The target is an RNA polymerase sigma factor from a member of the Planctomycetota, possibly only one domain of it: MTQRLNDAQFVEKLTAVQLRLRSYAISLVRSPSDADDILQNASLTLWNKRGDYDATREFFPWACGIVLIEVHRHRRKYATDKLMFSGPLIDTLAAEYVEQSDELENRVKTLQKCVAKLDEKDRVLLKERYASGFKPKEMSRRRGCPITTLYSALSRIRGLLQRCVESTLAQEAHR
The binder is a 78-residue minibinder, and its starting sequence is: MSEEEIEKLTADELRERIKDLLIKMFNKAVEKGNFDNLEYLYMFFFIEKVIKNLDPESLRQVYRFVLHFAKYFKRKFE

A model of the two together, with the target as the first chain:
Amino acid sequence: MTQRLNDAQFVEKLTAVQLRLRSYAISLVRSPSDADDILQNASLTLWNKRGDYDATREFFPWACGIVLIEVHRHRRKYATDKLMFSGPLIDTLAAEYVEQSDELENRVKTLQKCVAKLDEKDRVLLKERYASGFKPKEMSRRRGCPITTLYSALSRIRGLLQRCVESTLAQEAHR
Amino acid sequence: MSEEEIEKLTADELRERIKDLLIKMFNKAVEKGNFDNLEYLYMFFFIEKVIKNLDPESLRQVYRFVLHFAKYFKRKFE
């Protein structure tokens, strides 16, 4: 059964995948600024071709197909740049990204869950670093502890997060 | 690192160097409080997985890309 979206439904679908589309584009081109230019052009094409989207199909793969056309246009424009992937490699990476997209999302969600499992002291330390933007030198001054103590704590937290993500994903693979 | 040096690396050496760069960028993102830029995390996880099965020429292309991106990433978050 073929099904079409109204404009509001289409915008909702497109908004829901913006972050993944940006990651897809930055994985295929030499710089985030080039990826943003590609996405701007692709968004116009996505909107103009919204009537071609069949709502029985997954939206993200369809949108990636349109982004990929713009990636190849960009590649041909800069074909002599050593930092540009060859056309065949772009096609390989693009197909692999779409194939792995659900697993990639699961890995990111798992990291977020692991951050939530940190004890209160570690969460506060990360929140000061992340949300407030204090550099370690400023945090050292405000807390009255040596800067090496803060570096050690941040390194320990990074190790905990890395191990938590790896362990959680390994358990899920055994289900 | 020169193009001649890159051409001499084995596939396993290329994979290890790419992984080391990804780990350094991940650590920098954590240190700078940059978890709100999830698209970079998606990219890091994607590259880590896809390099397992790439041929040596494709790995050299990815290595050049990751080297360049690491410089961009460092300047962006310094």
């Amino acid at each position: 059964m073929t099904q079409r979206l109204n404009d509001a439904q289409f915008v909702e679908k497109l908004t829901a995948v913006q972050l993944r589309l940006r990651s897809y584009a930055i994985s295929l081109v030499r710089s985030p600024s080039d990826a943003d230019d590609i996405l701007q052009n692709a968004s116009l094409t996505l909107w103009n071709k919204r009537g071609d989207y069949d709502a029985t199909r997954e939206f993200f793969p369809w949108a990636c197909g349109i982004v990929l056309i713009e990636v190849h246009r960009h590649r041909r424009k800069y074909a002599t740049d050593k930092l540009m992937f060859s056309g065949p490699l772009i096609d390989t990476l693009a197909a692999e990204y779409v194939e792995q997209s659900d697993e990639l999302e699961n890995r990111v969600k798992t990291l977020q869950k692991c951050v939530a499992k940190l004890d209160e002291k570690d969460r506060v330390l990360l929140k000061e670093r992340y949300a407030s933007g204090f550099k370690p030198k400023e945090m050292s001054r405000r807390r009255g502890c040596p800067i090496t103590t803060l570096y050690s704590a941040l390194s320990r937290i990074r190790g905990l997060l890395q191990r938590c993500v790896e362990s959680t994903l390994a358990q899920e693979a055994h289900r | 690192m020169s193009e001649e040096e890159i051409e001499k690396l084995t596939a396993d050496e290329l994979r290890e160097r790419i992984k080391d760069l990804l780990i350094k960028m991940f650590n920098k993102a954590v240190e700078k409080g940059n978890f709100d830029n999830l698209e970079y995390l998606y990219m890091f996880f994607f590259i880590e997985k896809v390099i397992k099965n790439l041929d040596p020429e494709s790995l050299r292309q990815v290595y050049r890309f990751v080297l360049h991106f690491a410089k961009y990433f460092k300047r962006k978050f310094e």

The site is a groove-like patch built from several target helices and two loops. It mixes greasy residues (Leu19, Leu93, Val108, Leu111) with charged ones (Arg22, Glu103, Glu105, Arg107), and the loops around Val29 to Ser31 and Lys82 to Ser86 lie at one edge. The binder meets it mainly with three helices: helix 2 (around residues 27 to 32), helix 3 (35 to 53) and helix 4 (58 to 77). Mutations are written p.Leu38Tyr, meaning that the binder's Leu38 becomes Tyr. Every structure and every effect described here is computed by a prediction model, and none has been tested by experiment.

## Trial 1

Q: The starting design takes three mutations in helix 3: p.Leu38Tyr, p.Phe45Ser and p.Val50Pro. Leu38 packs against the target's Leu19 and Val108, Phe45 against Arg107 and Val108, and Val50 against Leu93 and Glu96. What happens?

A: The predicted effect is negative, so the starting design remains the running best. Tyr38 now meets Leu111, Ser45 hydrogen-bonds to Arg107, and Pro50 keeps its neighbours. A likely factor is the loss of greasy surface when Phe45 becomes a small polar Ser, though the three mutations cannot be separated.

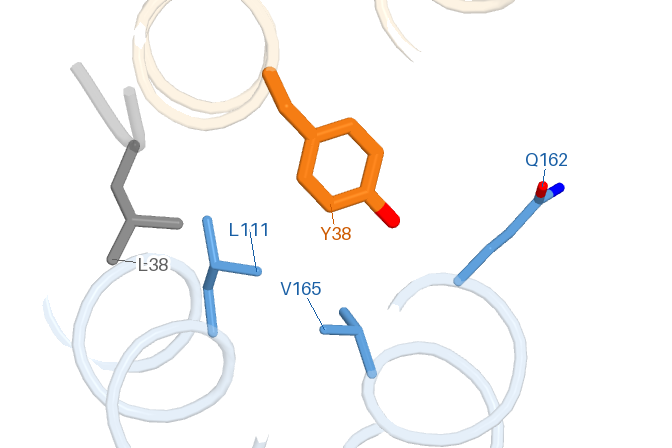
Close-up of p.Leu38Tyr, old side chain gray and new one orange, with the old binder laid onto the new pose and the target's Leu111, Gln162 and Val165 in blue. Each close-up shows one of several predicted models, with close polar atoms joined by dashes; the discussion ignores those that don't recur across predictions.

## Trial 2

Q: The starting design now receives p.Leu38Phe and p.Lys49Glu. Leu38 sits against Leu19 and Val108; Lys49 packs on the target's Gln100 and forms a salt bridge with Glu103. Does the pair help?

A: No: the predicted effect is strongly negative, and the running best is unchanged. Phe38 makes only slight contact with Val108 and Gln112. Glu49 still packs on Gln100 but has no salt bridge, probably because it now carries the same charge as Glu103.

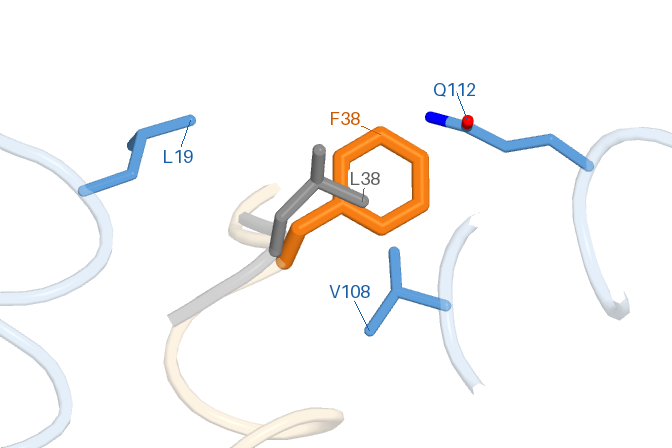
Close-up of p.Leu38Phe with the target's Leu19, Val108 and Gln112.

## Trial 3

Q: Next come p.Asn27Gln, p.Phe46Leu and p.Lys49Asn, again on the starting design. Asn27 packs on the target's Arg158. Phe46 fills a pocket of Ser27, Leu93, Glu96, Tyr97 and Leu104, and Lys49 pairs with Glu103. How does the triple mutant fare?

A: It is a much poorer predicted binder and is not kept. The model gives no trustworthy placement for the three new side chains, so their contacts cannot be read. One plausible cause is size and charge: Leu is smaller than Phe, and Asn cannot offer Lys49's positive charge to Glu103.

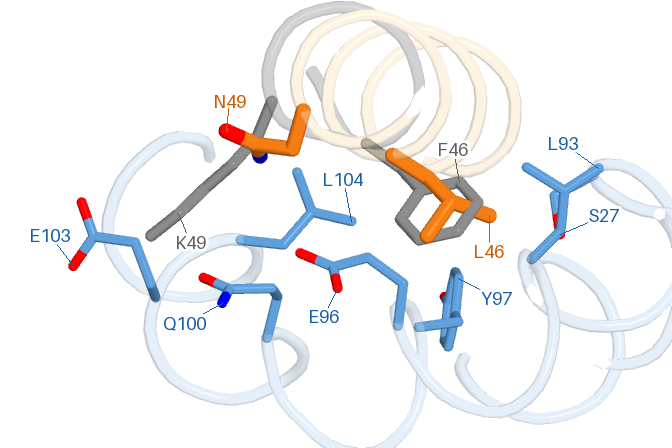
Close-up of p.Phe46Leu and p.Lys49Asn with the target's Ser27, Leu93, Glu96, Tyr97, Gln100, Glu103 and Leu104.

## Trial 4

Q: Attention moves to helix 2, with p.Lys28Ile and p.Glu31Ala on the starting design. Lys28 has no steady contact with the target, and Glu31 touches it only through a backbone hydrogen bond to Arg129. What do two greasy replacements do?

A: The predicted effect is positive, and this double mutant becomes the running best. Ala31 packs on the target's Leu126 and Tyr130, while Ile28 just reaches Tyr130. Apolar side chains probably suit this apolar, aromatic patch better than charged ones, but the pair does not show which mutation matters more.

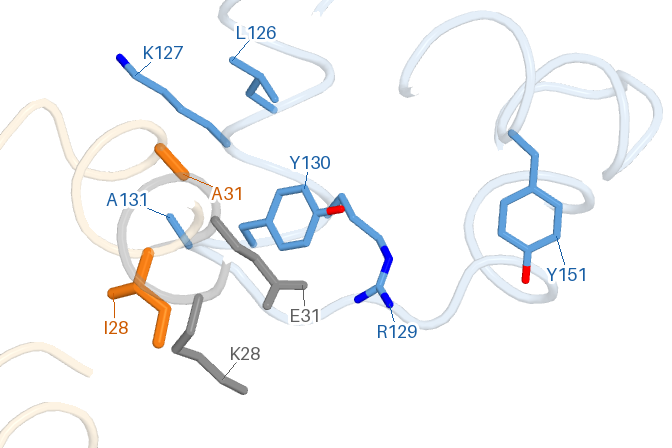
Close-up of p.Glu31Ala and p.Lys28Ile with the target's Leu126, Lys127, Arg129, Tyr130, Ala131 and Tyr151.

## Trial 5

Q: With Ile28 and Ala31 in place, the running best takes p.Phe45Tyr, p.Phe65Gln and p.His68Ser. Phe45 packs on Arg107, Val108 and Leu111; Phe65 on Ser27, Val29, Arg30 and Phe85; His68 on Leu83. Is anything gained?

A: The predicted effect is neutral, and the running best stays. Tyr45 keeps all of its predecessor's contacts. Gln65 hydrogen-bonds to the backbone of Ile26, Ser27 and Val29, and Ser68 to that of Arg30. These new polar contacts may offset the lost greasy packing.

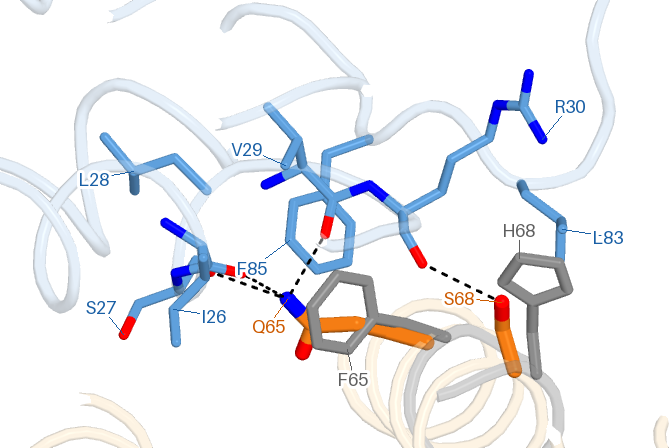
Close-up of p.Phe65Gln and p.His68Ser with the target's Ile26, Ser27, Leu28, Val29, Arg30, Leu83 and Phe85.

## Trial 6

Q: The running best is given p.Asn27Trp, p.Tyr42Lys and p.Phe45Tyr. Asn27 packs on Tyr130, Tyr42 on Leu19, Ser23, Leu104, Glu105 and Val108, and Phe45 on Arg107, Val108 and Leu111. What follows?

A: The triple mutant is a better predicted binder and becomes the running best. Trp27 spreads over Tyr130, Arg158, Leu161 and Gln162; Lys42 gains a salt bridge with Glu105; Tyr45 keeps Arg107 and Val108. The broad aromatic Trp may help by covering more of the target, but no single mutation can claim the gain.

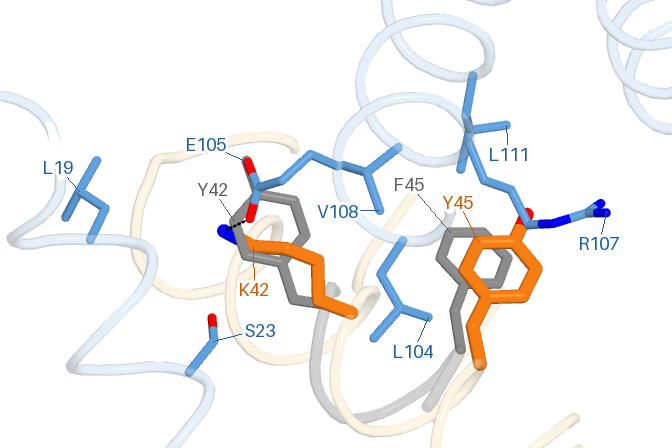
Close-up of p.Tyr42Lys and p.Phe45Tyr with the target's Leu19, Ser23, Leu104, Glu105, Arg107, Val108 and Leu111.

## Trial 7

Q: On this new running best, p.Lys42Tyr restores the original residue alongside p.Phe65Arg. Lys42 pairs with Glu105 and packs on Ser23 and Val108; Phe65 packs on Ser27, Val29, Arg30 and Phe85. Which way does it go?

A: The predicted effect is negative, and the mutations are dropped. Tyr42 settles against Tyr97 and Leu104, and Arg65 hydrogen-bonds to the backbone of Ile26 and Val29 while still packing on Phe85. Trp27 also loses Gln162. The contacts do not settle which change is responsible.

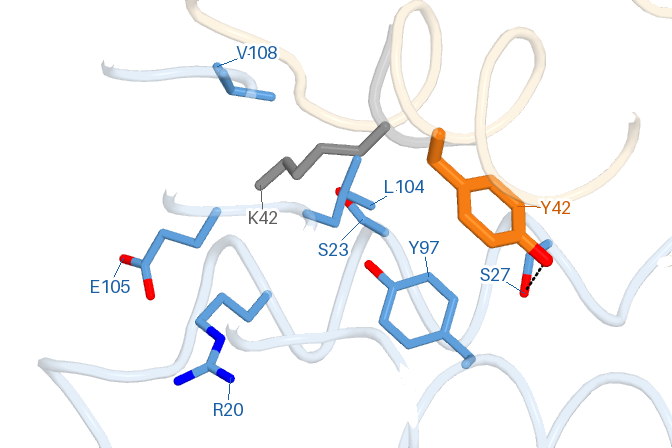
Close-up of p.Lys42Tyr with the target's Arg20, Ser23, Ser27, Tyr97, Leu104, Glu105 and Val108.

## Trial 8

Q: Here p.Phe65Arg returns to the running best, this time with p.Phe77Leu. Phe65 has the loop contacts just described, and Phe77 has no steady contact. Does Arg65 do harm in this setting?

A: Not noticeably: the predicted effect is neutral, and the running best stands. Arg65 hydrogen-bonds to the backbone of Ile26, Val29 and Arg30 and packs on Val29, Arg30 and Phe85, which may make up for the lost aromatic ring. Leu77 remains without steady contact.

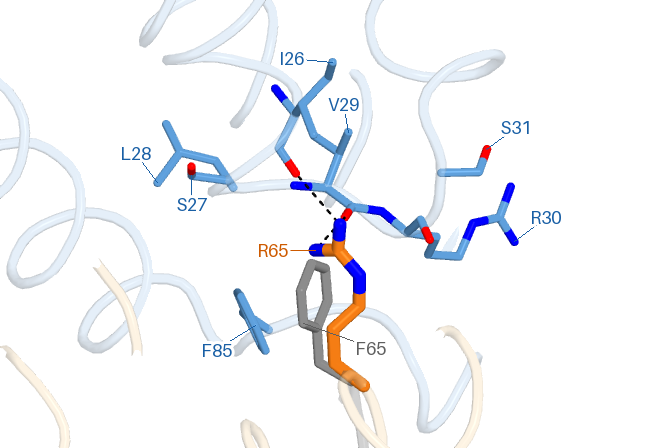
Close-up of p.Phe65Arg with the target's Ile26, Ser27, Leu28, Val29, Arg30, Ser31 and Phe85.

## Trial 9

Q: The running best receives p.Ala31Lys, p.Leu38Tyr and p.Lys42Glu. Ala31 packs on Leu126, Tyr130 and Ala131, Leu38 on Val108 and Gln112, and Lys42 pairs with Glu105. What do these changes cost or earn?

A: The result is a poorer predicted binder, and it is not carried forward. Lys31 makes only slight contact with Lys127, Tyr38 keeps both of its neighbours, and Glu42 hydrogen-bonds to Tyr97 and packs on Val108. Charge is the likely problem, since Lys31 approaches a Lys and Glu42 loses the attraction to Glu105.

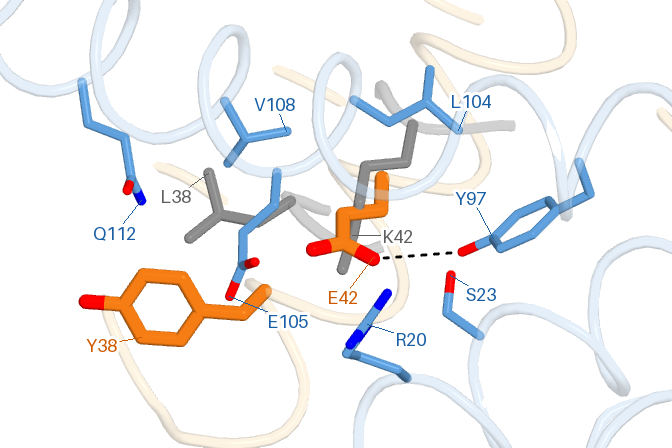
Close-up of p.Lys42Glu and p.Leu38Tyr with the target's Arg20, Ser23, Tyr97, Leu104, Glu105, Val108 and Gln112.

## Trial 10

Q: Three mutations enter the running best: p.Glu3Asp, p.Lys42Tyr and p.Glu78Gln. Glu3 packs on the target's Lys82, Lys42 pairs with Glu105, and Glu78 has no steady contact. How does the design respond?

A: The predicted effect is neutral, so nothing is adopted. Asp3 forms a salt bridge with Lys82, and Gln78 lightly touches Tyr130 and Gly133. Tyr42 packs on Leu19, Arg20, Ser23, Leu104, Glu105 and Val108; this wider packing may balance the lost salt bridge.

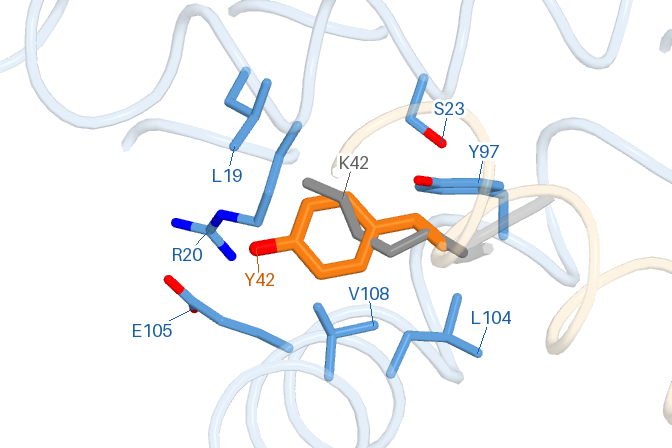
Close-up of p.Lys42Tyr with the target's Leu19, Arg20, Ser23, Tyr97, Leu104, Glu105 and Val108.

## Trial 11

Q: What if only p.Lys42Tyr and p.Glu78Gln are made, leaving Glu3 alone? The old contacts are the same: Lys42 with Ser23, Glu105 and Val108, and none that is steady for Glu78.

A: Again the predicted effect is neutral, and the running best holds. Tyr42 finds the same six target residues as in the previous trial, and Gln78 only grazes Tyr130. Packing by the aromatic ring again seems a fair exchange for the salt bridge.

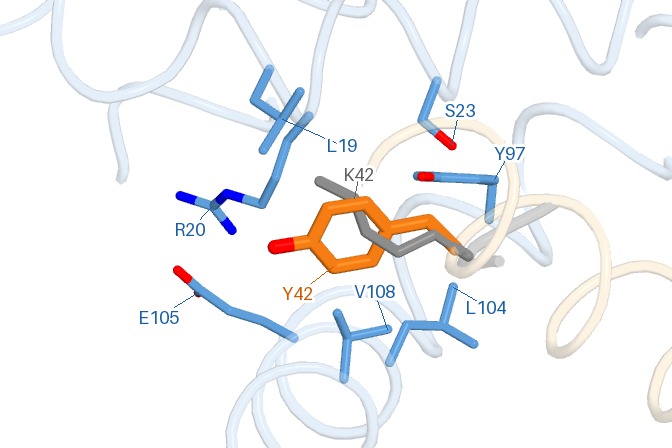
Close-up of p.Lys42Tyr, made here without a change at Glu3, with the target's Leu19, Arg20, Ser23, Tyr97, Leu104, Glu105 and Val108.

## Trial 12

Q: The running best is changed by p.Lys49Arg, p.Leu54Tyr and p.His68Tyr. Lys49 pairs with Glu103 and packs on Gln100, Leu54 only brushes Leu89, and His68 hydrogen-bonds to the backbone of Arg30 and packs on Leu83. Do larger side chains pay off?

A: There is no clear change in the prediction, and the running best stays. Arg49 keeps the salt bridge, as its positive charge would suggest, but comes near Arg107. Tyr54 gains packing on Leu89, Thr92 and Leu93 and a hydrogen bond to Glu96, while Tyr68 packs on Arg30 and Leu83.

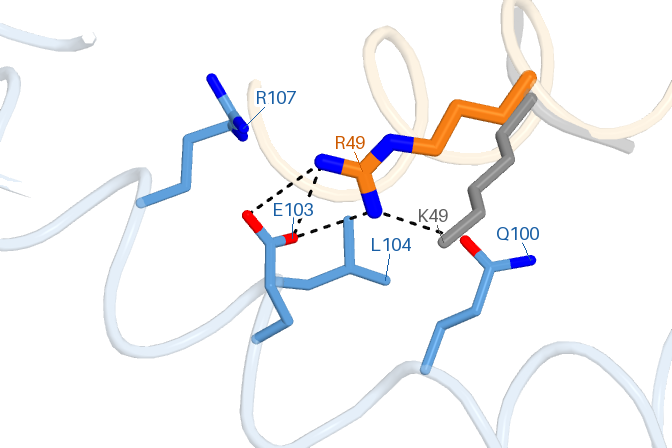
Close-up of p.Lys49Arg with the target's Gln100, Glu103, Leu104 and Arg107.

## Trial 13

Q: Now p.Asn53Lys joins p.Phe65Arg on the running best. Asn53 has no steady contact, and Phe65 packs on Ser27, Val29, Arg30 and Phe85. Can a new charge add anything?

A: The predicted effect is neutral, and neither mutation is kept. Lys53 does form a salt bridge with Glu96, and Arg65 repeats its hydrogen bonds to the backbone of Ile26, Val29 and Arg30. Ile28, however, loses Tyr130, which may cancel part of any benefit.

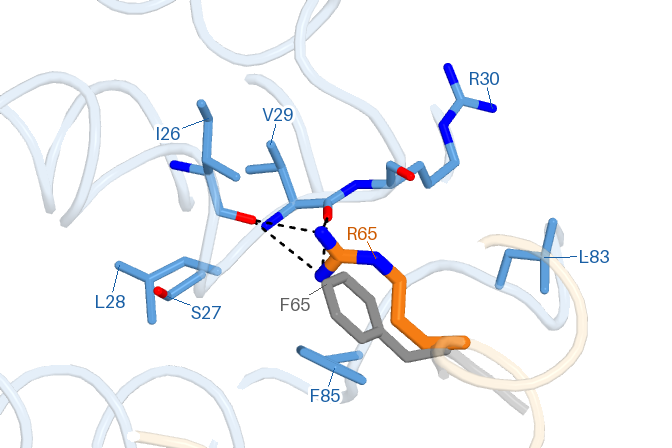
Close-up of p.Phe65Arg, made here beside p.Asn53Lys, with the target's Ile26, Ser27, Leu28, Val29, Arg30, Leu83 and Phe85.

## Trial 14

Q: The centre of helix 3 changes through p.Leu38Ile, p.Met43Tyr and p.Phe46Asn. In the running best, Leu38 packs on Val108 and Gln112, Met43 on Ile26 and Ser27, and Phe46 on Ser27, Leu93, Glu96, Tyr97, Gln100 and Leu104. What is the effect?

A: The predicted effect is strongly negative, and the running best is kept. Ile38 retains only Val108, Tyr43 only Ser27, and Asn46 has just a faint contact with Leu104. Replacing a large aromatic with a small polar residue probably empties the pocket, though the other two mutations may contribute.

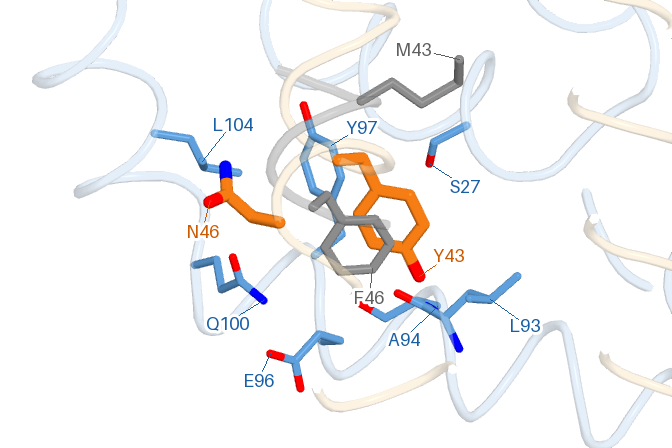
Close-up of p.Phe46Asn and p.Met43Tyr with the target's Ser27, Leu93, Ala94, Glu96, Tyr97, Gln100 and Leu104.

## Trial 15

Q: The running best takes p.Lys42Tyr with p.His68Ser. Lys42 has its salt bridge with Glu105, and His68 its hydrogen bond to the backbone of Arg30 and packing on Leu83. Does losing both polar contacts matter?

A: Apparently little: the predicted effect is neutral, and the running best remains. Tyr42 packs on Leu19, Ser23, Leu104, Glu105 and Val108, and Ser68 keeps Leu83. The packing around Tyr42 may compensate for the lost polar contacts.

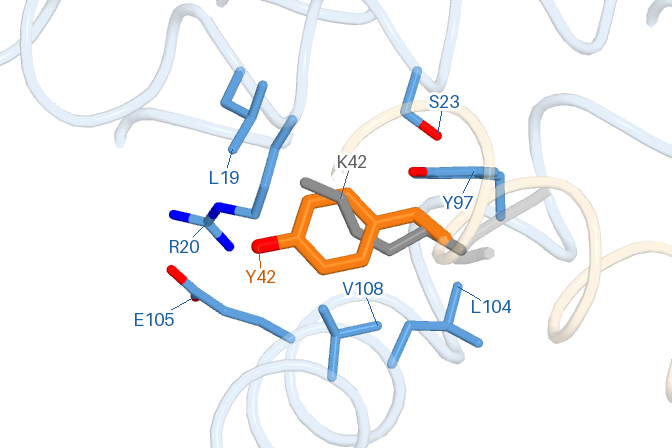
Close-up of p.Lys42Tyr, made here beside p.His68Ser, with the target's Leu19, Arg20, Ser23, Tyr97, Leu104, Glu105 and Val108.

## Trial 16

Q: Two contact residues change in the running best, by p.Ala31Val and p.Tyr45Gln. Ala31 packs on Leu126, Tyr130 and Ala131; Tyr45 packs on Arg107 and Val108. Is either position sensitive to this?

A: Together they leave the prediction about where it was, and the running best stands. Val31 holds its neighbours and adds Lys127, as a slightly larger apolar side chain might. Gln45 gives up its packing for a hydrogen bond to Arg107.

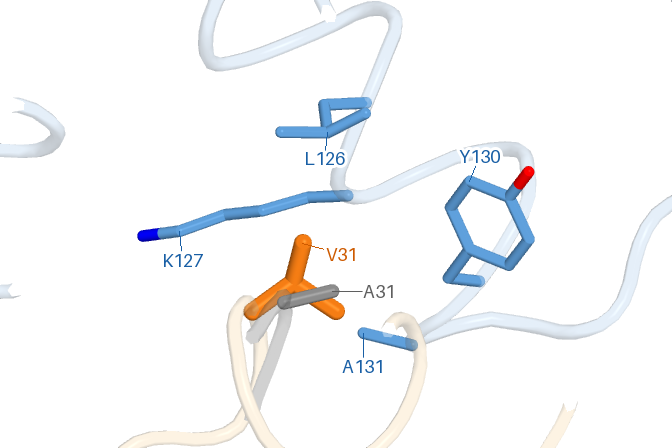
Close-up of p.Ala31Val with the target's Leu126, Lys127, Tyr130 and Ala131.

## Trial 17

Q: The running best receives p.Phe35Ser, p.Gln61Ile and p.Phe69Gln. Phe35 packs on Leu19, Gln61 packs on Phe85 and Leu89 and hydrogen-bonds to the backbone of Ser86, and Phe69 packs on Pro32. What is the result?

A: It is a poorer predicted binder, so the running best is unchanged. Ser35 has no steady contact, Ile61 keeps its packing but not the hydrogen bond, and Gln69 hydrogen-bonds to the backbone of Arg30 instead of packing on Pro32. Lost aromatic surface is a likely cause, but the shares are unknown.

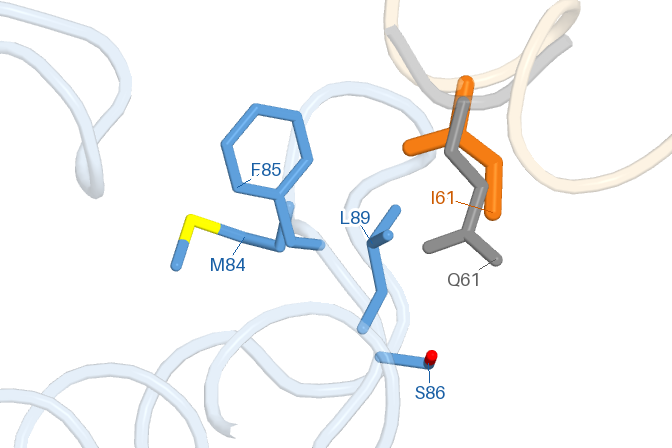
Close-up of p.Gln61Ile with the target's Met84, Phe85, Ser86 and Leu89.

## What this target wants from a binder

The overall best is the design from Trial 6, which carries p.Asn27Trp, p.Lys28Ile, p.Glu31Ala, p.Tyr42Lys and p.Phe45Tyr and is a better predicted binder than the start: MSEEEIEKLTADELRERIKDLLIKMFWIAVAKGNFDNLEYLKMFYFIEKVIKNLDPESLRQVYRFVLHFAKYFKRKFE

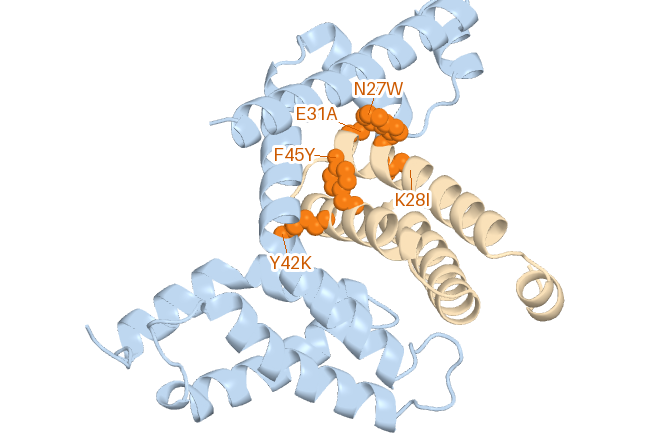
The whole final complex, target pale blue and binder pale orange, with the side chains that differ from the start shown as orange spheres.

The predictions favor an apolar face on helix 2. Ala or Val at 31 suits Leu126 and Tyr130, whereas Lys appears only in a losing combination; Ile28 and the broad Trp27 belong to winning combinations but are never tested alone.

In helix 3, Phe46 looks like the main anchor, filling the pocket between Leu93, Tyr97 and Leu104; both replacements, Leu and Asn, come in sharply losing sets. Position 49 seems to want a positive charge facing Glu103: Arg is tolerated, while Glu and Asn appear in large losses. Leu38 is best left alone, since Tyr, Phe and Ile all occur in losing sets, though always with other mutations. Position 42 accepts Lys or Tyr, with one loss when Tyr joins Arg65; Glu there, near Glu105, is a doubtful choice. Position 45 tolerates Phe, Tyr or Gln, while Ser is seen only in a loss.

At the loop edge, position 65 takes Phe, Gln or Arg, and position 68 takes His, Ser or Tyr, with little predicted change in most settings. Phe35, Gln61 and Phe69 are safer kept, although their one trial changes all three. Above all, the predictions favor keeping the aromatics at 35, 46 and 69 rather than trading them for small or polar residues, and not placing like charges face to face.